# Side-chain variations in a minibinder against a DUF5753 protein

The target is a DUF5753 domain-containing protein from Bradyrhizobium.

Target sequence: MIIECFGGGIVRLGEPLDFRRFKLVLHADAAPGTEAWPGITLLDDRDALVSIDLVPTLAGRPDDAGWDQRYAEMVDKAREHGWIDAERHAIRAHVERMS

Starting binder: SRAIERFLDQLFGGDGDDSFDLMLGAAERQFARMLAERFGRGSRRYRRQLRRFQRRLERFREQLARVEDEEELERLLQEAKEYARRAMLRVERQ

Folding the sequences together gives this model.
């Protein structure tokens, strides 16, 4: 799934059934130097923290049966690998910038 | 060398249902740590080797977007694991 950040502080969930991918995409109209997206912390040019509790609230979340369970399983595996920032209750994700 | 192999086996040891992007991110962070310990975080060698590793990981992410079946995914996972292994062992030997 893709966490899509747009200008105006808008966040959407793209490709929500693809659990092989989890990354943040800054779209061309996003201005990270002057705006913020609730539940998202940009750590540097390549990494961000995405709130675990944010993702199920995003536009684009499917009504597909079992999605919540699959997402919980993905989070549990990320925790086992040490990819969770426990203090911020967030997943560390790669950042991609749309030009 | 045994520590590198153990790390990679734990990281890539899933059956392909783990997030590939998250796995590549973890490999990059480990490689950056190894480079910093060997050459110093501000050095020219650190920056050059890290950037080369990052560019290869971006190509793996692009290939992932085109994967259509489990057999292709398993091949891509093994290619990424083998690339990371060779890169990390090269740094360890320097």
């Amino acid at each position: 799934m893709i966490i899509e950040c747009f200008g105006g502080g808008i966040v959407r969930l793209g490709e929500p059934l693809d659990f092989r991918r989890f990354k943040l995409v800054l779209h061309a109209d996003a201005a990270p130097g002057t705006e913020a997206w609730p539940g998202i912390t940009l750590l540097d040019d390549r990494d961000a923290l995405v709130s675990i509790d944010l993702v199920p609230t995003l536009a684009g979340r499917p009504d597909d049966a079992g999605w919540d369970q699959r997402y919980a399983e993905m989070v549990d595996k990320a925790r086992e690998h040490g990819w969770i920032d426990a203090e911020r209750h967030a997943i560390r994700a790669h950042v991609e910038r749309m030009s | 060398s045994r520590a590198i192999e153990r790390f990679l086996d734990q990281l890539f040891g899933g059956d392909g249902d783990d997030s590939f992007d998250l796995m590549l991110g973890a490999a990059e962070r480990q490689f950056a740590r190894m480079l910093a310990e060997r050459f110093g975080r501000g050095s020219r060698r650190y920056r050059r080797q890290l950037r080369r590793f990052q560019r290869r990981l971006e190509r793996f992410r692009e290939q992932l977007a085109r994967v259509e079946d489990e057999e292709e995914l398993e091949r891509l996972l093994q290619e990424a694991k083998e690339y990371a292994r060779r890169a990390m062992l090269r740094v360890e030997r320097q």

All structures and changes in binding described here come from computation, not experiment.

1. R29D/Q54G/R61S alters the starting binder, the initial reference, at three helical residues that lie against the target's Arg92, Arg46 and His94, respectively. The mutant is expected to be a weaker binder. It has no reliably modelled position on the target, but shortening three side chains may sacrifice more packing than relief of charge repulsion repays.

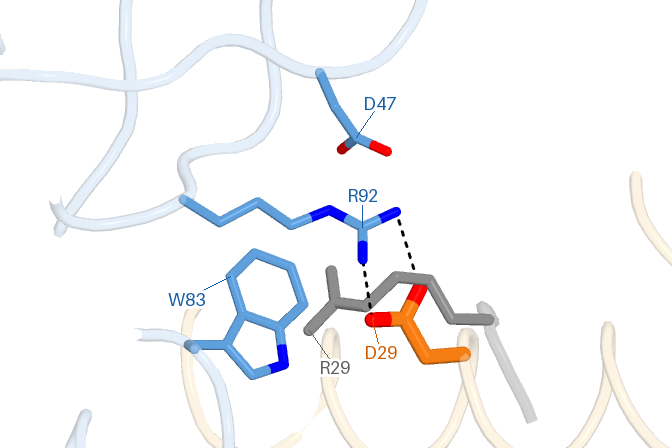
R29D near target Asp47, Trp83 and Arg92, with the old side chain gray, the new one orange and target residues blue. The close-ups each come from a single predicted structure, whose polar contacts are dashed; a bond that most other predictions lack is treated as absent in the text.

2. D17V/S19V/D21F changes a binder loop and the beginning of helix 2. Asp17 forms a salt bridge with target Lys77, while Ser19 and Asp21 hydrogen-bond to the backbone of target Phe22. The calculation disfavors this mutant. Its placement is uncertain, though none of the new hydrophobic side chains could supply those polar bonds.

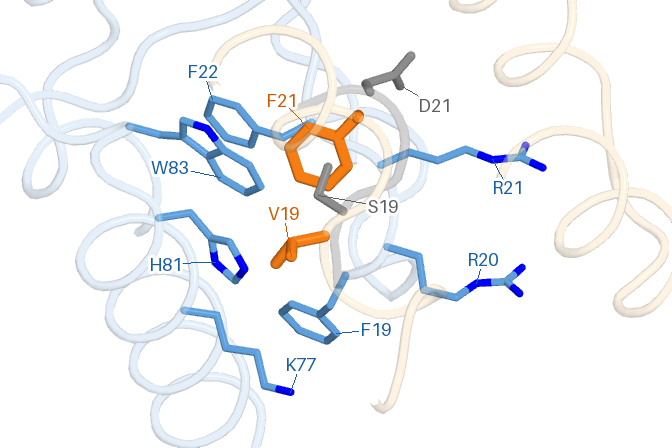
D21F and S19V beside target residues Phe19 to Phe22.

3. R29D alone reverses the charge of the helix 2 arginine that rests against target Arg92. It is predicted to be tolerated, without gain, and the reference stands. No dependable structure confirms a new salt bridge. The first mutant's loss probably involves its other mutations or their combination.

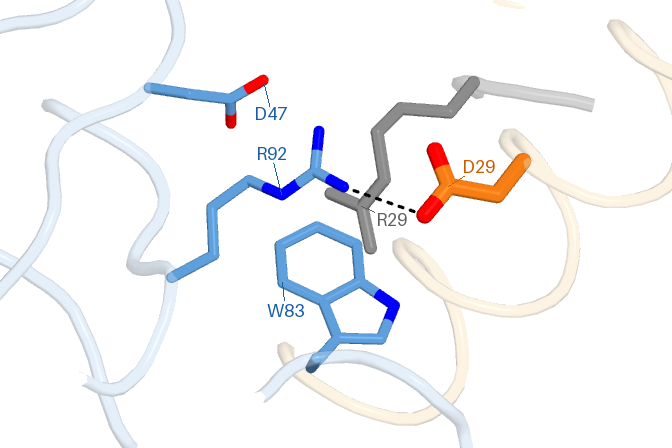
R29D with target Asp47, Trp83 and Arg92.

4. F20D/L22Y replaces two helix 2 residues: Phe20, whose backbone bonds to that of target Arg20, and Leu22, which nestles among target Phe22, Trp83 and Ile91. By the model, this mutant is less likely to bind. Its geometry is unresolved; tyrosine may fit the hydrophobic patch poorly, or the added charge may be unwelcome.

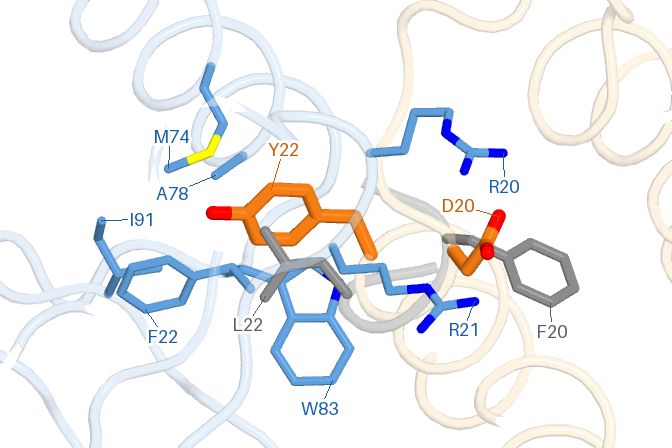
L22Y and F20D near target Arg20, Phe22, Trp83 and Ile91.

5. Q10R/S19N changes Gln10 in helix 1, which grazes target His81, and the loop's Ser19, bonded to the backbone of target Phe22. The mutant is expected to be a far stronger binder and becomes the reference. Binder Arg10 still only grazes the histidine, whereas Asn19 bonds to the backbone of target Phe19 and lies against target Arg20 and Arg21. Binder Phe20 and Asp21 also gain packing. A closer fit along this stretch is the likely reason, although the two mutations are not tested separately.

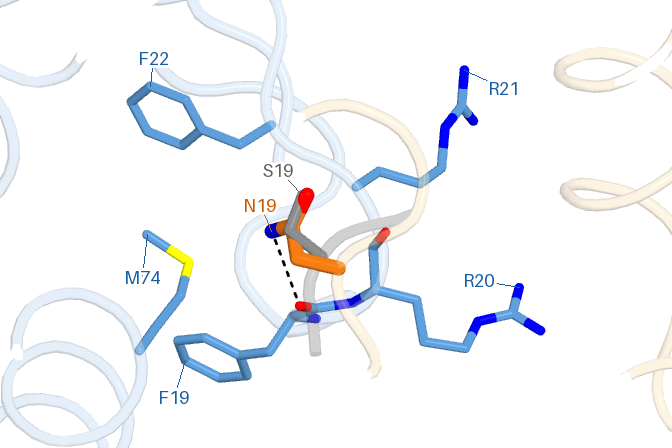
S19N beside target Phe19 to Phe22 and Met74.

6. N19D/A26L/L64W replaces that asparagine, along with Ala26 in helix 2, which touches target Trp83, and Leu64 in helix 3, which skims target Arg20. The combination is predicted to be severely damaging. No trustworthy complex emerges, so loss of the asparagine's hydrogen-bond donor cannot be distinguished from possible crowding by the larger residues.

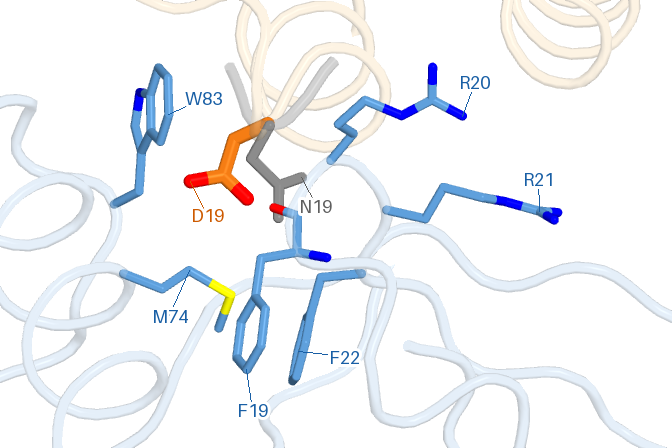
N19D near target Phe19 to Phe22, with the mutant superimposed on the reference's pose.

7. G16Y/D17Q/D18Y rewrites a loosely engaged part of the binder loop. Gly16 brushes target Lys77, Asp17 has no lasting partner, and Asp18 just reaches target Phe19 and Arg20. This mutant is disfavored by the calculation. Tyr16 now lies against target Lys77 and His81, while the other two positions gain nothing. The contacts do not explain the loss; the loop may need glycine's flexibility or its negative charges.

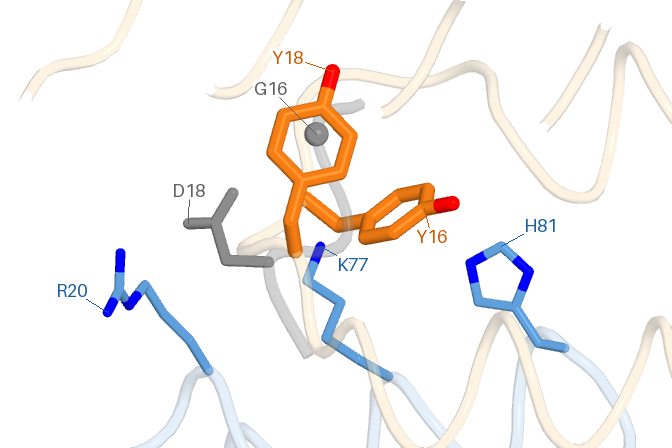
G16Y and D18Y with target Arg20, Lys77 and His81.

8. L73Y substitutes a helix 4 leucine that makes no persistent contact with the target. The mutation is predicted to be advantageous and joins Q10R/S19N in the reference. Tyr73 reaches target Arg20, and binder Arg10 gains a backbone hydrogen bond to target His81. Aromatic rings pair well with arginine, so the tyrosine probably extends the interface usefully.

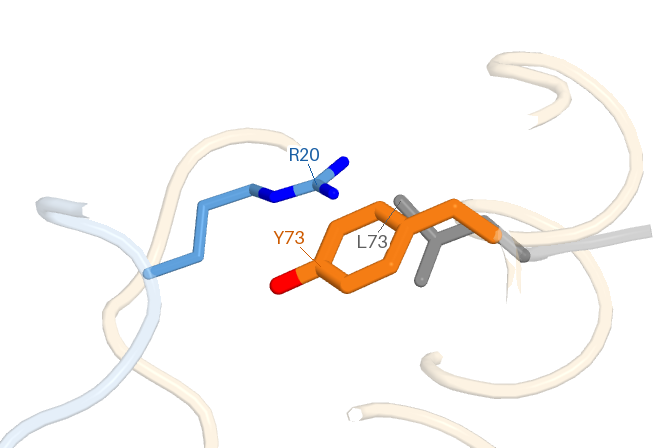
L73Y and target Arg20.

9. R10E/N19Y alters binder Arg10, hydrogen-bonded to target Glu80 and His81, and binder Asn19, which in this reference bonds to the target backbone at Phe19, Arg21 and Phe22. The model makes this mutant much less likely to bind. Glu10 scarcely meets target His81, and Tyr19 lies against target Phe19, Met74 and Lys77 without the backbone bonds. The new packing apparently cannot replace the hydrogen bonds lost at both positions.

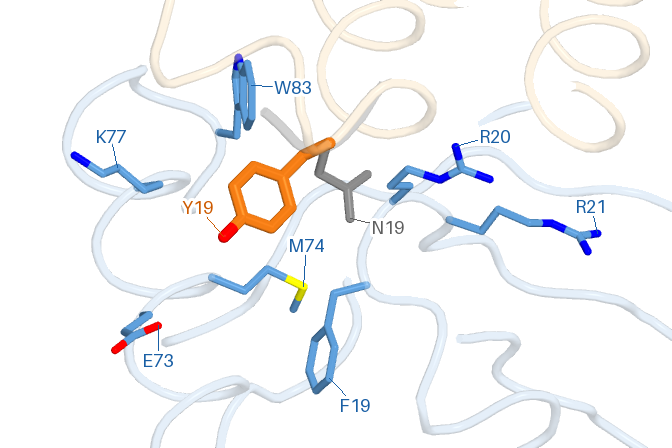
N19Y among target Phe19, Arg20, Arg21, Met74 and Lys77.

10. D21Y replaces the helix 2 aspartate that fits against target Arg21 and Phe22 and bonds to the latter's backbone. A far weaker binder is expected. Tyr21 contacts target Arg21, Lys23 and His94 and hydrogen-bonds to the lysine, but the original bond is gone. Binder Phe20 also loses its backbone bond to target Arg20, and binder Leu22 its contact with target Phe22. The ring seems to push its neighbors out of register.

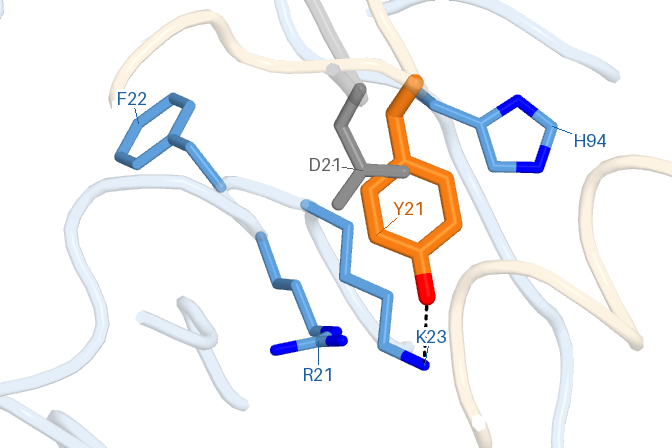
D21Y with target Arg21, Phe22, Lys23 and His94.

11. N19D alone converts the loop amide that bonds to the backbone of target Phe19, Arg21 and Phe22 into a carboxylate of similar shape. The calculation strongly disfavors it. Asp19 keeps the bonds to target Arg21 and Phe22 but not Phe19, and binder Asp21 loses its own bond to target Phe22. Asparagine can both donate and accept hydrogen bonds, whereas aspartate only accepts, so the missing donor is a likely cause. Repulsion between the two binder aspartates may contribute.

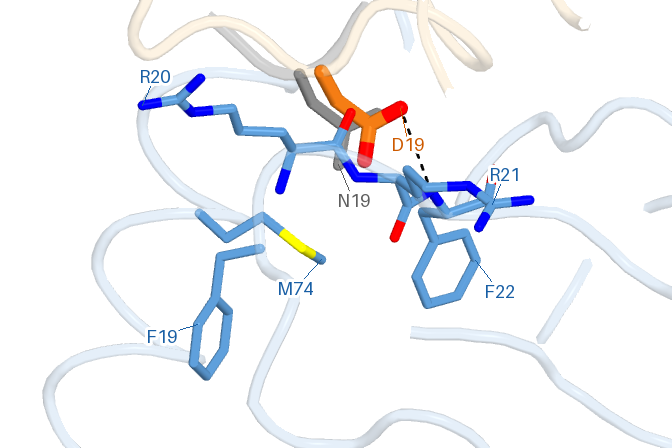
N19D beside target Phe19 to Phe22 and Met74.

12. R10Q/D18F/N19D combines the same exchange with changes to binder Arg10, bonded to target Glu80 and His81, and Asp18, lightly touching target Arg20, Lys77, His81 and Trp83. The set is predicted to be highly damaging. Phe18 settles broadly against target Phe19 to Phe22, Met74, Lys77, Ala78 and Trp83. However, Gln10 disengages, and binder Asp21 and Leu22 lose hold of target Phe22. Even extensive burial appears unable to offset the disturbed bonding.

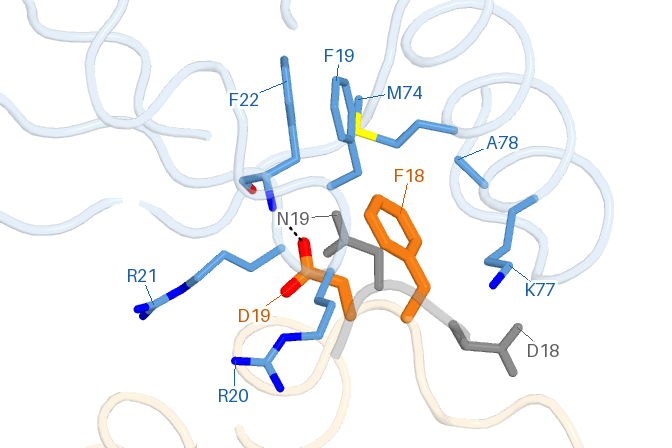
D18F and N19D among target Phe19 to Phe22, Met74, Lys77 and Ala78.

13. R10H/L11V/A26F changes binder Arg10, with its bonds to target Glu80 and His81; Leu11, which skims target His81 and Trp83; and Ala26, which rests on that tryptophan. By the model, binding is about as likely as before, and the reference is kept. His10 and Val11 make only glancing contacts, while Phe26 still meets target Trp83. This edge may be permissive, or gains and losses may cancel.

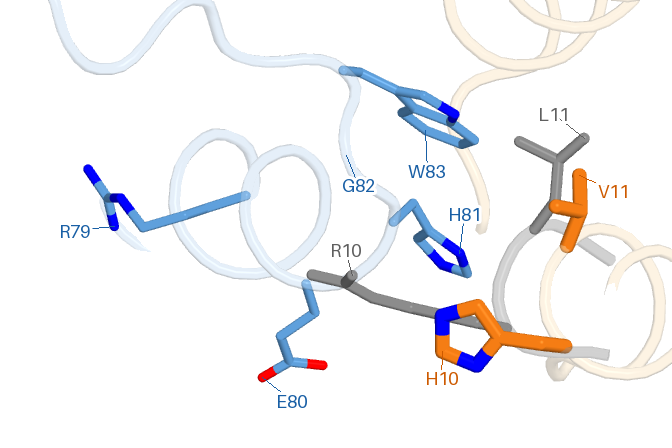
R10H and L11V beside target Arg79 to Trp83.

14. Q54W enlarges a helix 3 residue that lies against target Arg46. The calculation neither favors nor disfavors it, and it is not carried forward. Trp54 touches the same arginine and nothing new, suggesting that the extra ring surface goes largely unused.

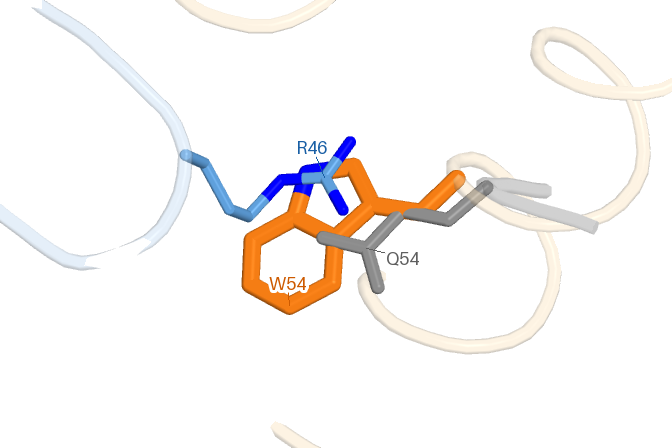
Q54W and target Arg46.

15. D21L/Q54E replaces binder Asp21, bonded to the backbone of target Phe22, and Gln54, next to target Arg46. This mutant is expected to be a much weaker binder. It cannot be placed with confidence. Leucine's inability to form the aspartate's bond would agree with the D21Y result, although Q54E may share responsibility.

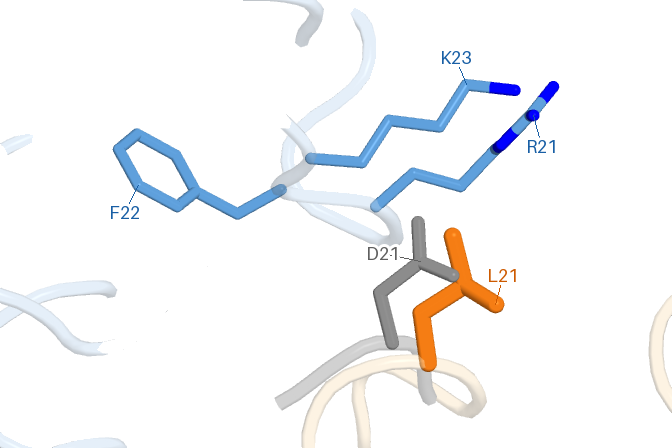
D21L with target Arg21, Phe22 and Lys23.

16. E58R reverses the charge of a helix 3 glutamate lying near the target's similarly charged Glu96. The change is predicted to be tolerated but neutral, leaving the reference unchanged. Arg58 finds no stable partner, so removing this repulsion seems insufficient by itself.

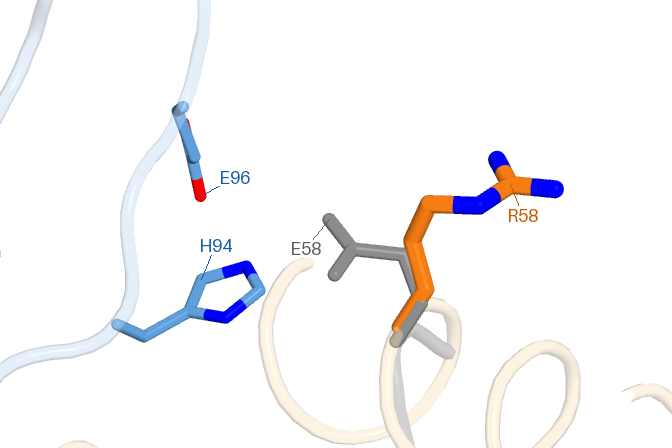
E58R near target His94 and Glu96.

17. M23K/E58D/V67L changes binder Met23, against target Trp83; Glu58, near target Glu96; and the loop residue Val67, just touching target Arg20. The mutant is favored by the calculation and becomes the reference. Asp58 forms a salt bridge with target Arg46, while binder Lys23 only brushes the tryptophan and Leu67 has no regular contact. Binder Asp21 gains a backbone bond to target Arg20, and packing against target Arg20 and Arg21 passes from binder Phe20 to Leu64. The new polar bonds plausibly help, but no single mutation can be credited.

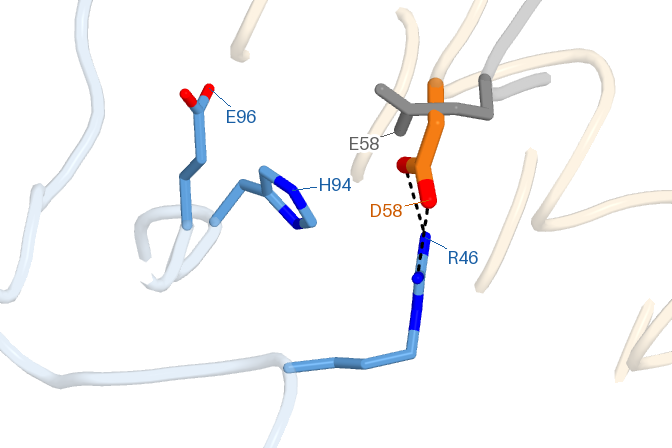
E58D with target Arg46, His94 and Glu96.

The best design overall carries Q10R/S19N/M23K/E58D/V67L/L73Y. Its interface is modelled with confidence, and it is expected to be a far stronger binder than the starting sequence.

Final binder: SRAIERFLDRLFGGDGDDNFDLKLGAAERQFARMLAERFGRGSRRYRRQLRRFQRRLDRFREQLARLEDEEEYERLLQEAKEYARRAMLRVERQ

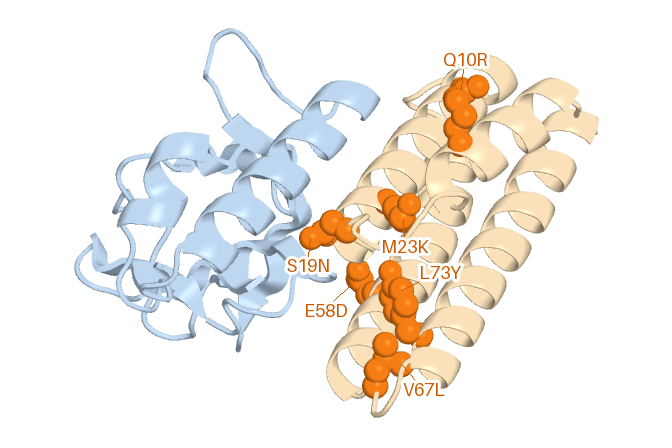
The final complex, with the target pale blue, the binder pale orange and side chains that differ from the start shown as orange spheres.

The predictions chiefly favor a binder that hydrogen-bonds to the target backbone from Phe19 to Phe22. Short polar side chains suit this task: asparagine at binder position 19, able to donate and accept, and aspartate at 21, supported by main-chain bonds from positions 20 and 21. Beside them, the preferred design keeps Leu22 in the hydrophobic patch of target Phe22, Trp83 and Ile91, with binder Leu11 and Ala26 also against the tryptophan.

Farther out, the calculation favors tyrosine at binder position 73, against target Arg20. Arginine at 10 and aspartate at 58, the latter paired with target Arg46, are supported only as parts of combinations. The single mutations R29D, Q54W and E58R make little predicted difference.

The model argues most clearly against aspartate at binder position 19 and tyrosine at 21. It also disfavors every combination tried with a hydrophobic or aromatic residue at either site. On this target, added packing is not expected to repay the loss of hydrogen bonds to the backbone.